The target is ribosomal protein L14E/L6E/L27E from Lachnospiraceae.

Target sequence (possibly a single domain): MLEIERGMVVKSLAGHDKTQLYVIISVEGEYVYLADGKCRTMDHLKKKKKKHIQLTSYVDEDIRLGGRIENSSIRKLLKSVAAKQELEIQS

Starting nanobody, numbered sequentially along the chain: QVQLVESGGGLVQAGGSLRLSCAASGSNFRPGLMGWYRQAPGKQRELVAVILSSGDPNYADSVEGRSTISSDNAKNTVYLQLSSLKPEDTAVYYCNALIVFLDGDGSAYDYWGQGTQVTVSS

Co-folded model of the target and the binder:
């Protein structure tokens, strides 16, 4: 099974935020703590069970390796991933 | 600049209790996810408990039922109450916090405390 790690971009599979993209900020037991830099900022993380997310192939290396994390950087990241996924669908 | 200051560790007899505190000091910030990890000699660091600023906690199985994590958001402080302590709980307990600075768009860093020793004698 693929290891779920900080920095991975994921899609919500359940709840009122189904299909929304997030980046993983922390992984603790069966839970992940998520940010989108918009409604779920770094001081207002979303808690979800691992079984309620789906991994994408996208990982932000700066976030994975630690260091400073900005809400604007998260917004840019997720906008870029969403655009790339739309192009892949059209191919 | 933010500093995490841990307190409440020490030597305790088995069956006893301890309350650990971690205060985030500094200015112009909010903590995000805060919590406690521990590392015994020769073992990997492991989760003990974390809590969101909303008060939503998450506990490791090894301490669930005999630990309580809580926060005082006005003081930027998180507390861990450990009860029914066992010699196996002997470890260095580390505070960890995701600290969000209020400058501009909100930037965040993970901070770790220096650790506080908890020793449980039989």
């Amino acid at each position: 099974m693929l290891e779920i790690e900080r920095g991975m971009v994921v899609k919500s599979l359940a709840g009122h935020d189904k299909t929304q993209l997030y980046v993983i900020i922390s992984v603790e037991g069966e839970y992940v703590y998520l940010a989108d830099g918009k409604c779920r900022t770094m001081d207002h993380l979303k808690k979800k069970k691992k079984k309620h997310i789906q991994l994408t192939s996208y990982v932000d290396e700066d976030i994975r390796l630690g260091g400073r994390i900005e809400n604007s950087s998260i917004r840019k990241l997720l906008k870029s991933v969403a655009a790339k996924q739309e192009l892949e669908i059209q191919s | 600049q933010v500093q995490l200051v841990e307190s409440g560790g020490g030597l305790v007899q088995a069956g006893g209790s301890l309350r650990l505190s971690c205060a985030a000091s500094g200015s112009n910030f909010r903590p995000g996810l805060m919590g406690w990890y521990r590392q015994a000699p020769g073992k990997q660091r492991e989760l003990v408990a974390v809590i969101l600023s909303s008060g939503d906690p998450n506990y490791a199985d090894s301490v669930e039922g005999r630990s309580t994590i809580s926060s005082d958001n006005a003081k930027n402080t998180v507390y861990l109450q450990l009860s029914s302590l066992k010699p196996e709980d002997t470890a260095v307990y580390y505070c960890n916090a995701l600290i969000v600075f209020l400058d501009g768009d909100g930037s965040a860093y993970d901070y770790w405390g220096q650790g506080t020793q908890v020793t449980v004698s039989s």

All structures and binding effects here come from computation rather than measurement.

## Variant 1

Would R30Y with P57E hurt the binder's grip on the target? Yes, predicted binding is far weaker, with no reliable placement on the target. R30 in CDR1 forms a salt bridge with target D43, which tyrosine cannot replace. P57 in CDR2 hydrogen-bonds to target K47 through its backbone, and glutamate may loosen that loop. Either substitution could be responsible.

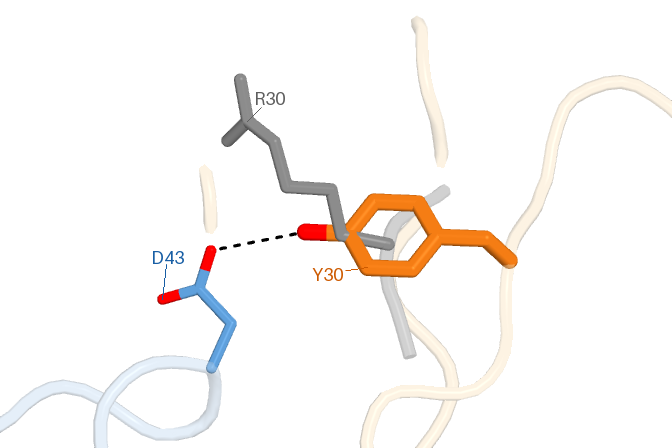
R30Y beside target D43, with the old side chain gray, the new one orange and target residues blue. Throughout, dashed lines are the polar contacts of just the one model drawn; the description keeps to bonds found in a majority of the models.

## Variant 2

After L33F, V100A and D105L, does the binder attach better than before? No, it is predicted to attach less well. In CDR1, F33 leaves target Y33 for S26 and L45. In CDR3, A100 still touches target M42 and D43, while L105 keeps a backbone link to target N71 but loses the bonds to S72 and R75. Those lost polar contacts may contribute.

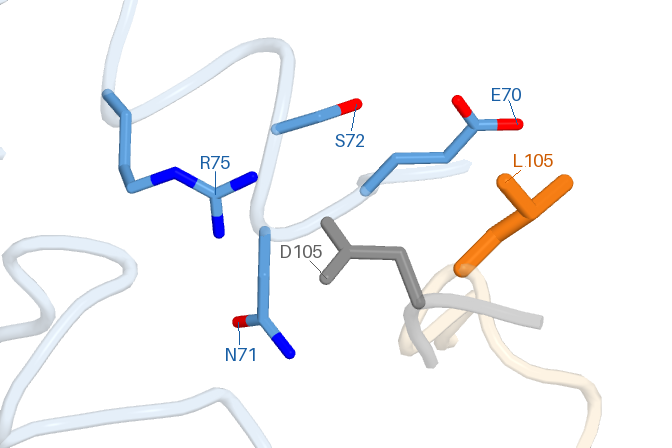
D105L with target E70, N71, S72 and R75.

## Variant 3

What's the likely effect of G32A, V50T and P57N? A large predicted loss in binding, with no dependable model of the complex. G32 in CDR1 only grazes the target, while V50 in CDR2 rests against target E28 and Y33. Threonine adds polarity there, and asparagine removes proline's rigidity at 57, but their effects cannot be separated.

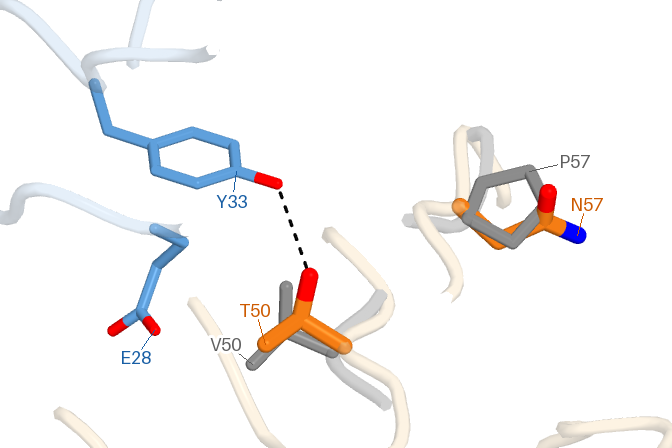
V50T and P57N with target E28 and Y33.

## Variant 4

What do G32A and L52M do to the interaction? Nothing notable; it is predicted to hold. A32 remains marginal, and the longer M52 in CDR2 reaches beyond target Y33 to L45 and K47. Losses elsewhere, including the binder's V50 contact with target Y33 and its D105 salt bridge, may offset that reach. The starting design stays.

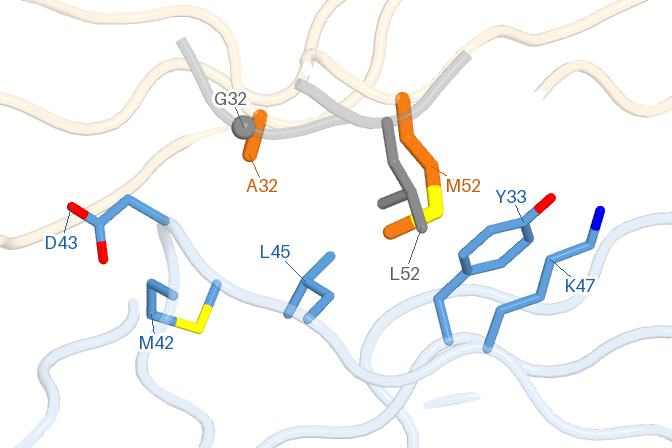
L52M and G32A with target Y33, M42, D43, L45 and K47.

## Variant 5

Would Y109F hurt the binder's grip? No, it is predicted to improve it. Without its hydroxyl, this CDR3 ring still lies against target G67 and R68. Nearby, binder F101 gains contact with target R68 and binder S107 with target E70, while D105 sits less snugly against target S72. The benefit may come from this small rearrangement of the loop. This becomes the best design so far.

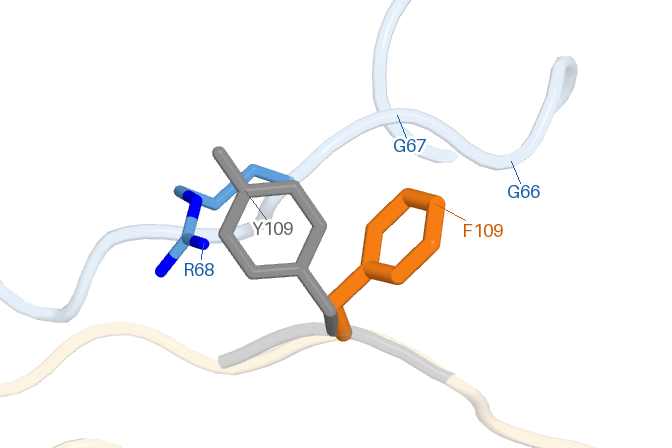
Y109F with target G66, G67 and R68.

## Variant 6

With D105Y and G106L, does the binder attach better? No, the model has it attaching less well. Both CDR3 positions keep a backbone bond to target N71, but 105 loses its links to target S72 and R75, and 106 loses its backbone-to-backbone pairing with N71. Bulky side chains may fit this turn poorly.

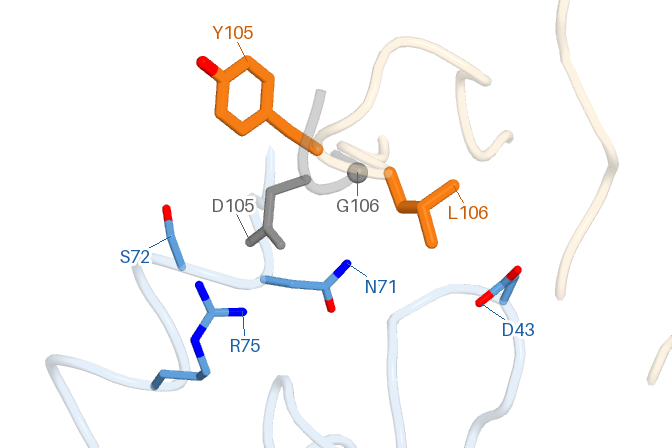
G106L and D105Y with target D43, N71, S72 and R75.

## Variant 7

What's the likely effect of N58F and D110Y? Likely a loss in binding, by the prediction. N58 in CDR2 hydrogen-bonds to target Y33 and the backbone of E28, whereas phenylalanine only leans against target E28, G29 and Y31. In CDR3, Y110 gives up a salt bridge with target R6 and merely brushes I25 and S26. The new rings apparently fail to repay the lost polar bonds.

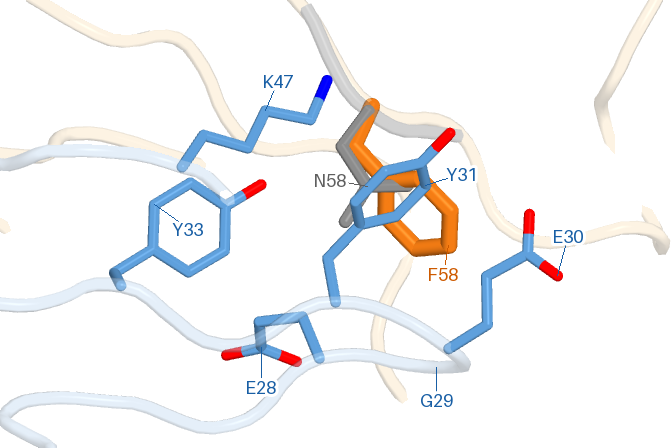
N58F with target E28, G29, E30, Y31, Y33 and K47.

## Variant 8

What do L98R and S107D do to the interaction? They loosen it greatly in the prediction, leaving no trustworthy binding position. Both lie in CDR3. Arginine brings a charge to L98's hydrophobic contact with target M42. S107 hydrogen-bonds to target R68 and touches E70, which could repel an aspartate. Either mismatch might explain the loss.

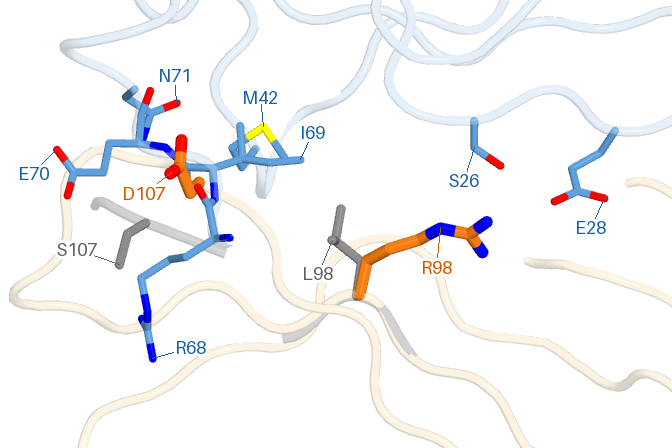
S107D and L98R, overlaid on the earlier design's pose, with target residues including M42, R68 and E70.

## Variant 9

Would V50F with D105S hurt the binder's grip? Yes, predicted binding falls sharply, and the placement becomes uncertain. Phenylalanine may crowd target E28 and Y33, where valine fits. Serine cannot reproduce D105's salt bridge with target R75, although that bridge is also absent in variant 4, which holds steady.

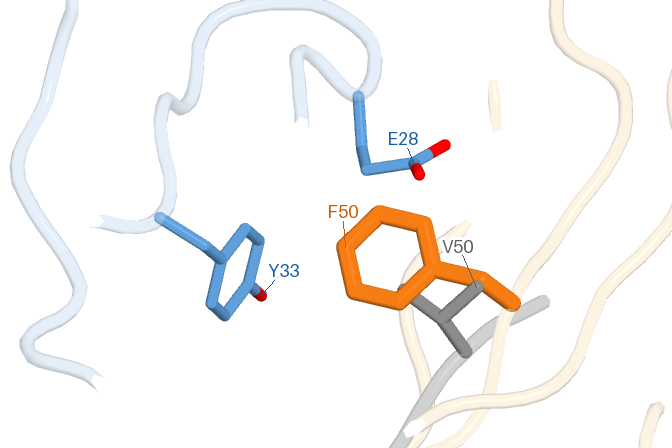
V50F with target E28 and Y33.

## Variant 10

After D105N and D110F, does the binder attach better? Yes, it is predicted to. N105 gives up the salt bridge with target R75 but hydrogen-bonds to E70, N71 and S72. Unlike aspartate, its amide can donate hydrogen bonds as well as accept them. F110 trades the salt bridge with target R6 for hydrophobic contact with I25. The pair is carried forward in the best design so far.

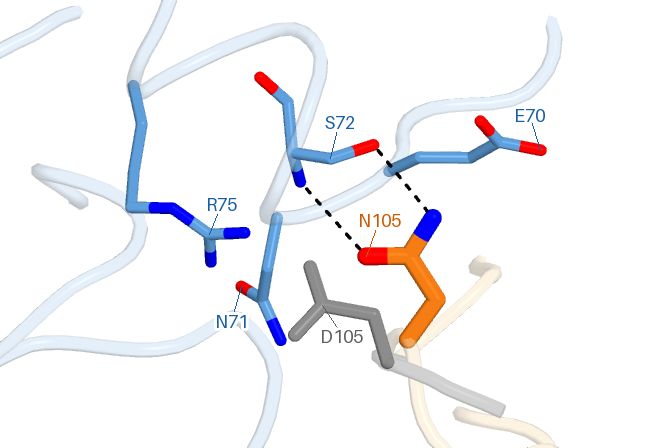
D105N with target E70, N71, S72 and R75.

## Variant 11

What's the likely effect of L33V, V100D and N105H? A large predicted loss, with no credible bound arrangement. Valine shortens the side chain that meets target Y33, D100 puts a negative charge beside target D43, and histidine may disturb N105's hydrogen bonds. Charge repulsion is plausible, but it is not tested alone.

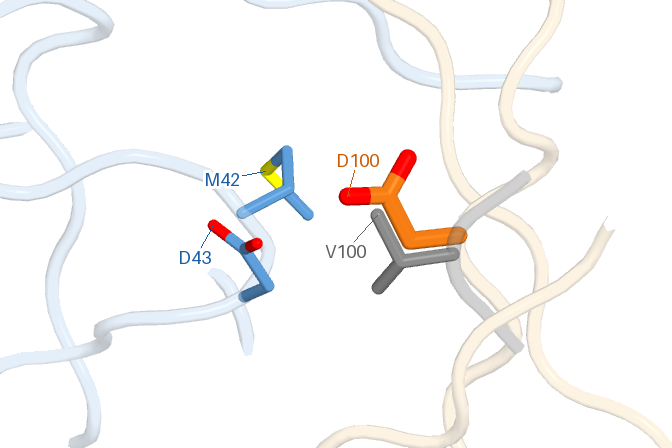
V100D, overlaid on the earlier design's pose, with target M42 and D43.

## Variant 12

What do V100Q and N105D do to the interaction? Predicted binding stays about the same. Q100 keeps valine's contacts and adds hydrogen bonds to target N71 and the backbone of M42. D105 bonds to target S72 but loses E70 and N71. A gain and a loss may be cancelling, and neither substitution is adopted here.

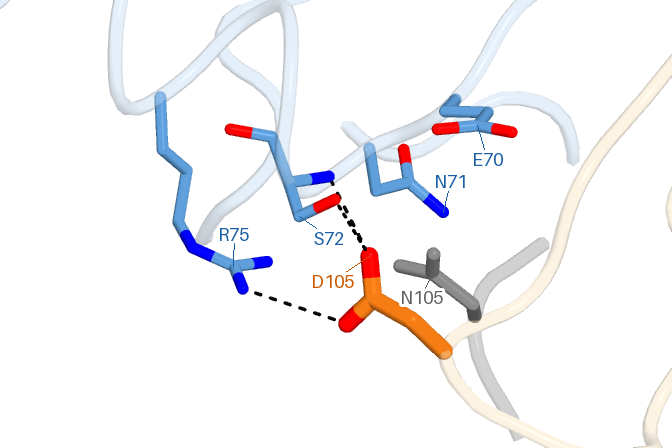
N105D with target E70, N71, S72 and R75.

## Variant 13

Would L52M alone hurt the binder's grip? No, predicted binding holds steady. Methionine again extends from target Y33 to L45 and K47, while binder V50 again loses touch with target Y33. Touching more residues brings no net benefit here, and leucine stays.

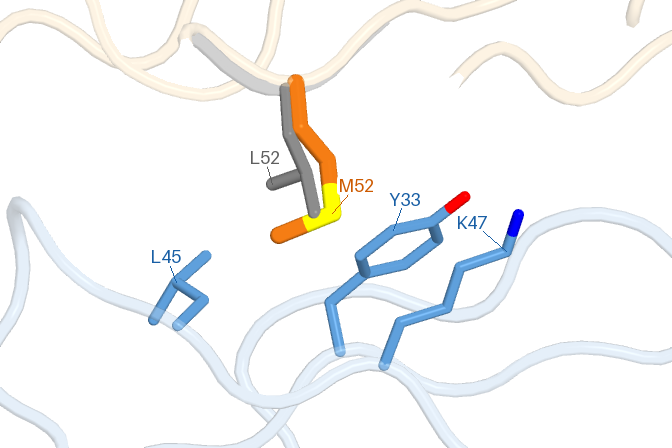
L52M with target Y33, L45 and K47.

## Variant 14

With P31H, S53R and V100Q, does the binder attach better? Yes, the prediction improves. All three converge on target D43. H31 in CDR1 skims it, where proline had no steady contact. R53 in CDR2 rests against it, bringing a complementary charge that serine lacked. Q100 hydrogen-bonds to target D43, N71 and the backbone of M42. Although binder V50 and N58 lose some contact, the trio joins the best design so far, with the credit shared.

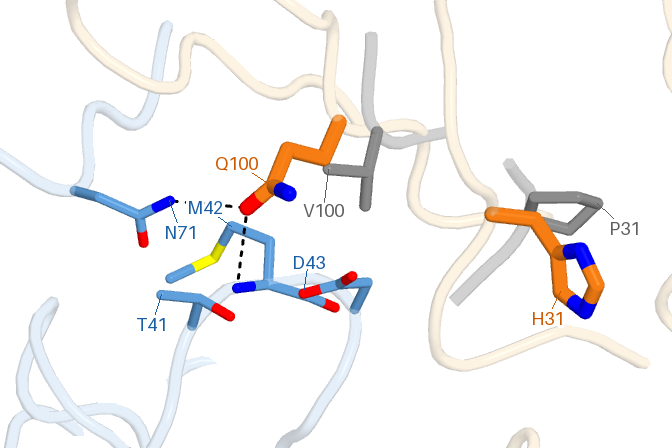
V100Q and P31H with target T41, M42, D43 and N71.

## Variant 15

What's the likely effect of F109Y? Likely no real change in predicted binding. Either ring lies against target R68. The earlier advantage of phenylalanine therefore seems to depend on its surroundings, though the contacts do not show how. F109 stays.

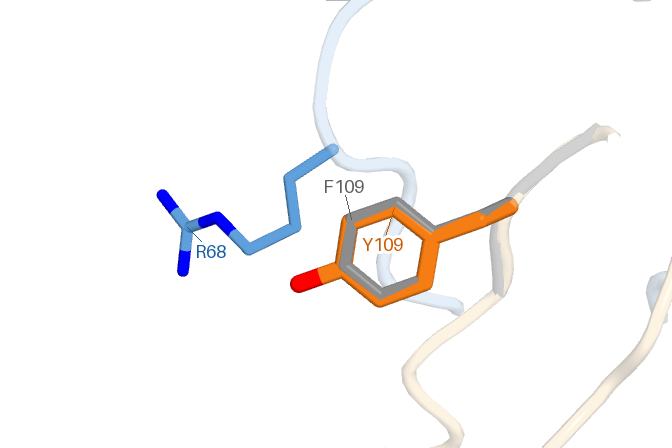
F109Y with target R68.

## Variant 16

What do L33A, R53N and D56P do to the interaction? They are predicted to loosen it severely, and the model cannot place the binder with assurance. Alanine removes most of the side chain meeting target Y33, and asparagine removes a positive charge near target D43. Proline in CDR2 cannot keep D56's salt bridge with target K47. Any of these could matter.

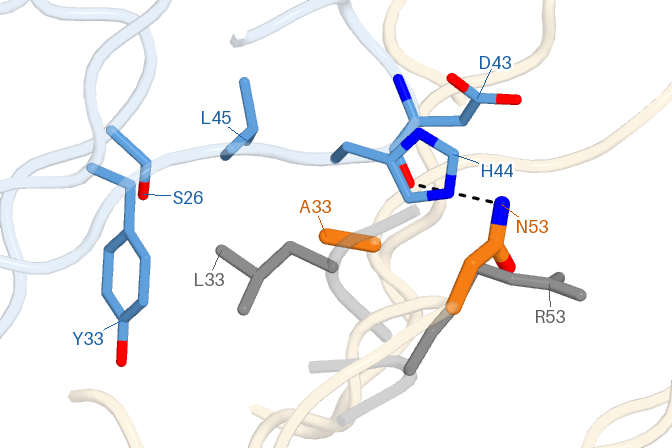
L33A and R53N with target S26, Y33, D43, H44 and L45.

## Variant 17

Would V50Y hurt the binder's grip? Yes, predicted binding is far weaker, and no convincing complex emerges. V50 now only grazes target E28 and Y33, yet this substitution alone is enough. The space probably cannot hold an aromatic ring, which also fits variant 9.

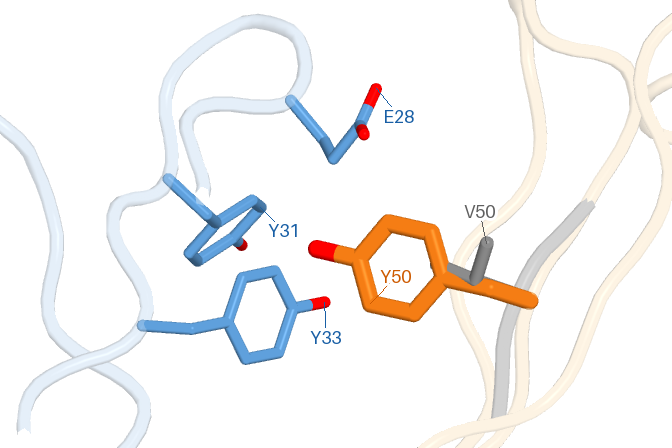
V50Y, overlaid on the earlier design's pose, with target E28, Y31 and Y33.

## Variant 18

After N58R, does the binder attach better? No, it is predicted to attach far less well, in no well-defined position. Arginine might seem suited to acidic target E28, but N58 bonds to that residue's backbone and to target Y33. As with phenylalanine, a larger side chain probably cannot match the short amide's geometry.

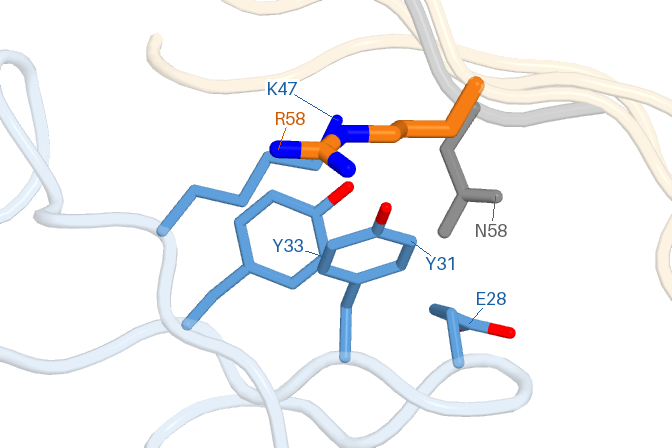
N58R, overlaid on the earlier design's pose, with target E28, Y31, Y33 and K47.

## Variant 19

What's the likely effect of P57H, L98I and N105S? A predicted loss in binding. H57 keeps the backbone bond to target K47. I98 still meets target M42 but loses L45, and S105 has no steady contact, giving up the backbone pairing with target N71 and S72. Binder G106 also loses its pairing with target N71, so a loosened CDR3 is a plausible cause.

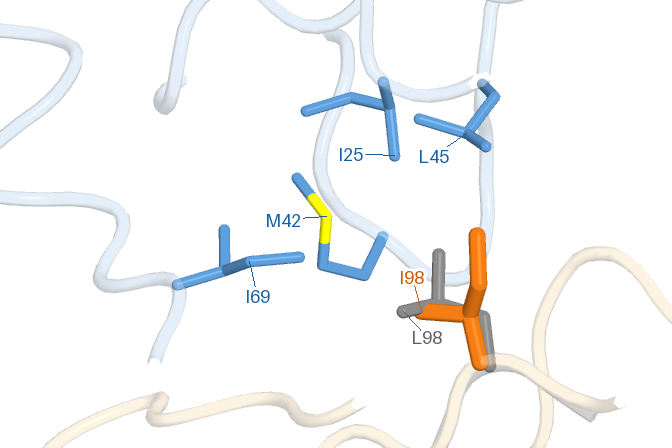
L98I with target I25, M42, L45 and I69.

## What the predictions favor

The best design overall is variant 14, which carries P31H, S53R, V100Q, D105N, Y109F and D110F and is predicted to bind far better than the start.

Final sequence: QVQLVESGGGLVQAGGSLRLSCAASGSNFRHGLMGWYRQAPGKQRELVAVILRSGDPNYADSVEGRSTISSDNAKNTVYLQLSSLKPEDTAVYYCNALIQFLDGNGSAFFYWGQGTQVTVSS

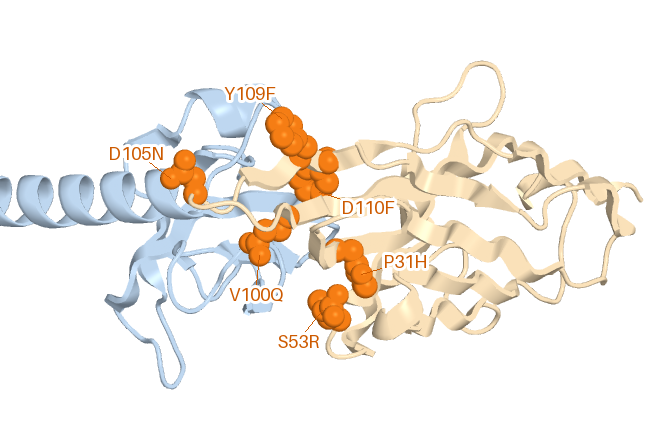
The final complex, with the target pale blue, the binder pale orange and side chains that differ from the start as orange spheres.

Around target D43, the predictions favor positive or hydrogen-bonding side chains: binder R30, R53 and Q100. Along target I69 to S72, they favor backbone pairing through binder N105, G106 and A108. Hydrophobic contact comes from binder L98 against target M42 and L45, and from F110 against target I25 and I69. Either phenylalanine or tyrosine at binder 109 suits target R68 in the final design.

Near target E28 and Y33, the predictions favor a compact valine at binder 50, a short amide at 58, leucine at 33 and leucine or methionine at 52. Binder framework residues Y37 and L47 also meet target E28, while binder D56 and P57 hold target K47.

The clearest things to avoid are tyrosine at binder 50 and arginine at 58, each predicted to be very damaging alone. Combined substitutions also suggest caution with charge at 98, an acid at 100, a smaller side chain at 33, and bulk at 105 or 106.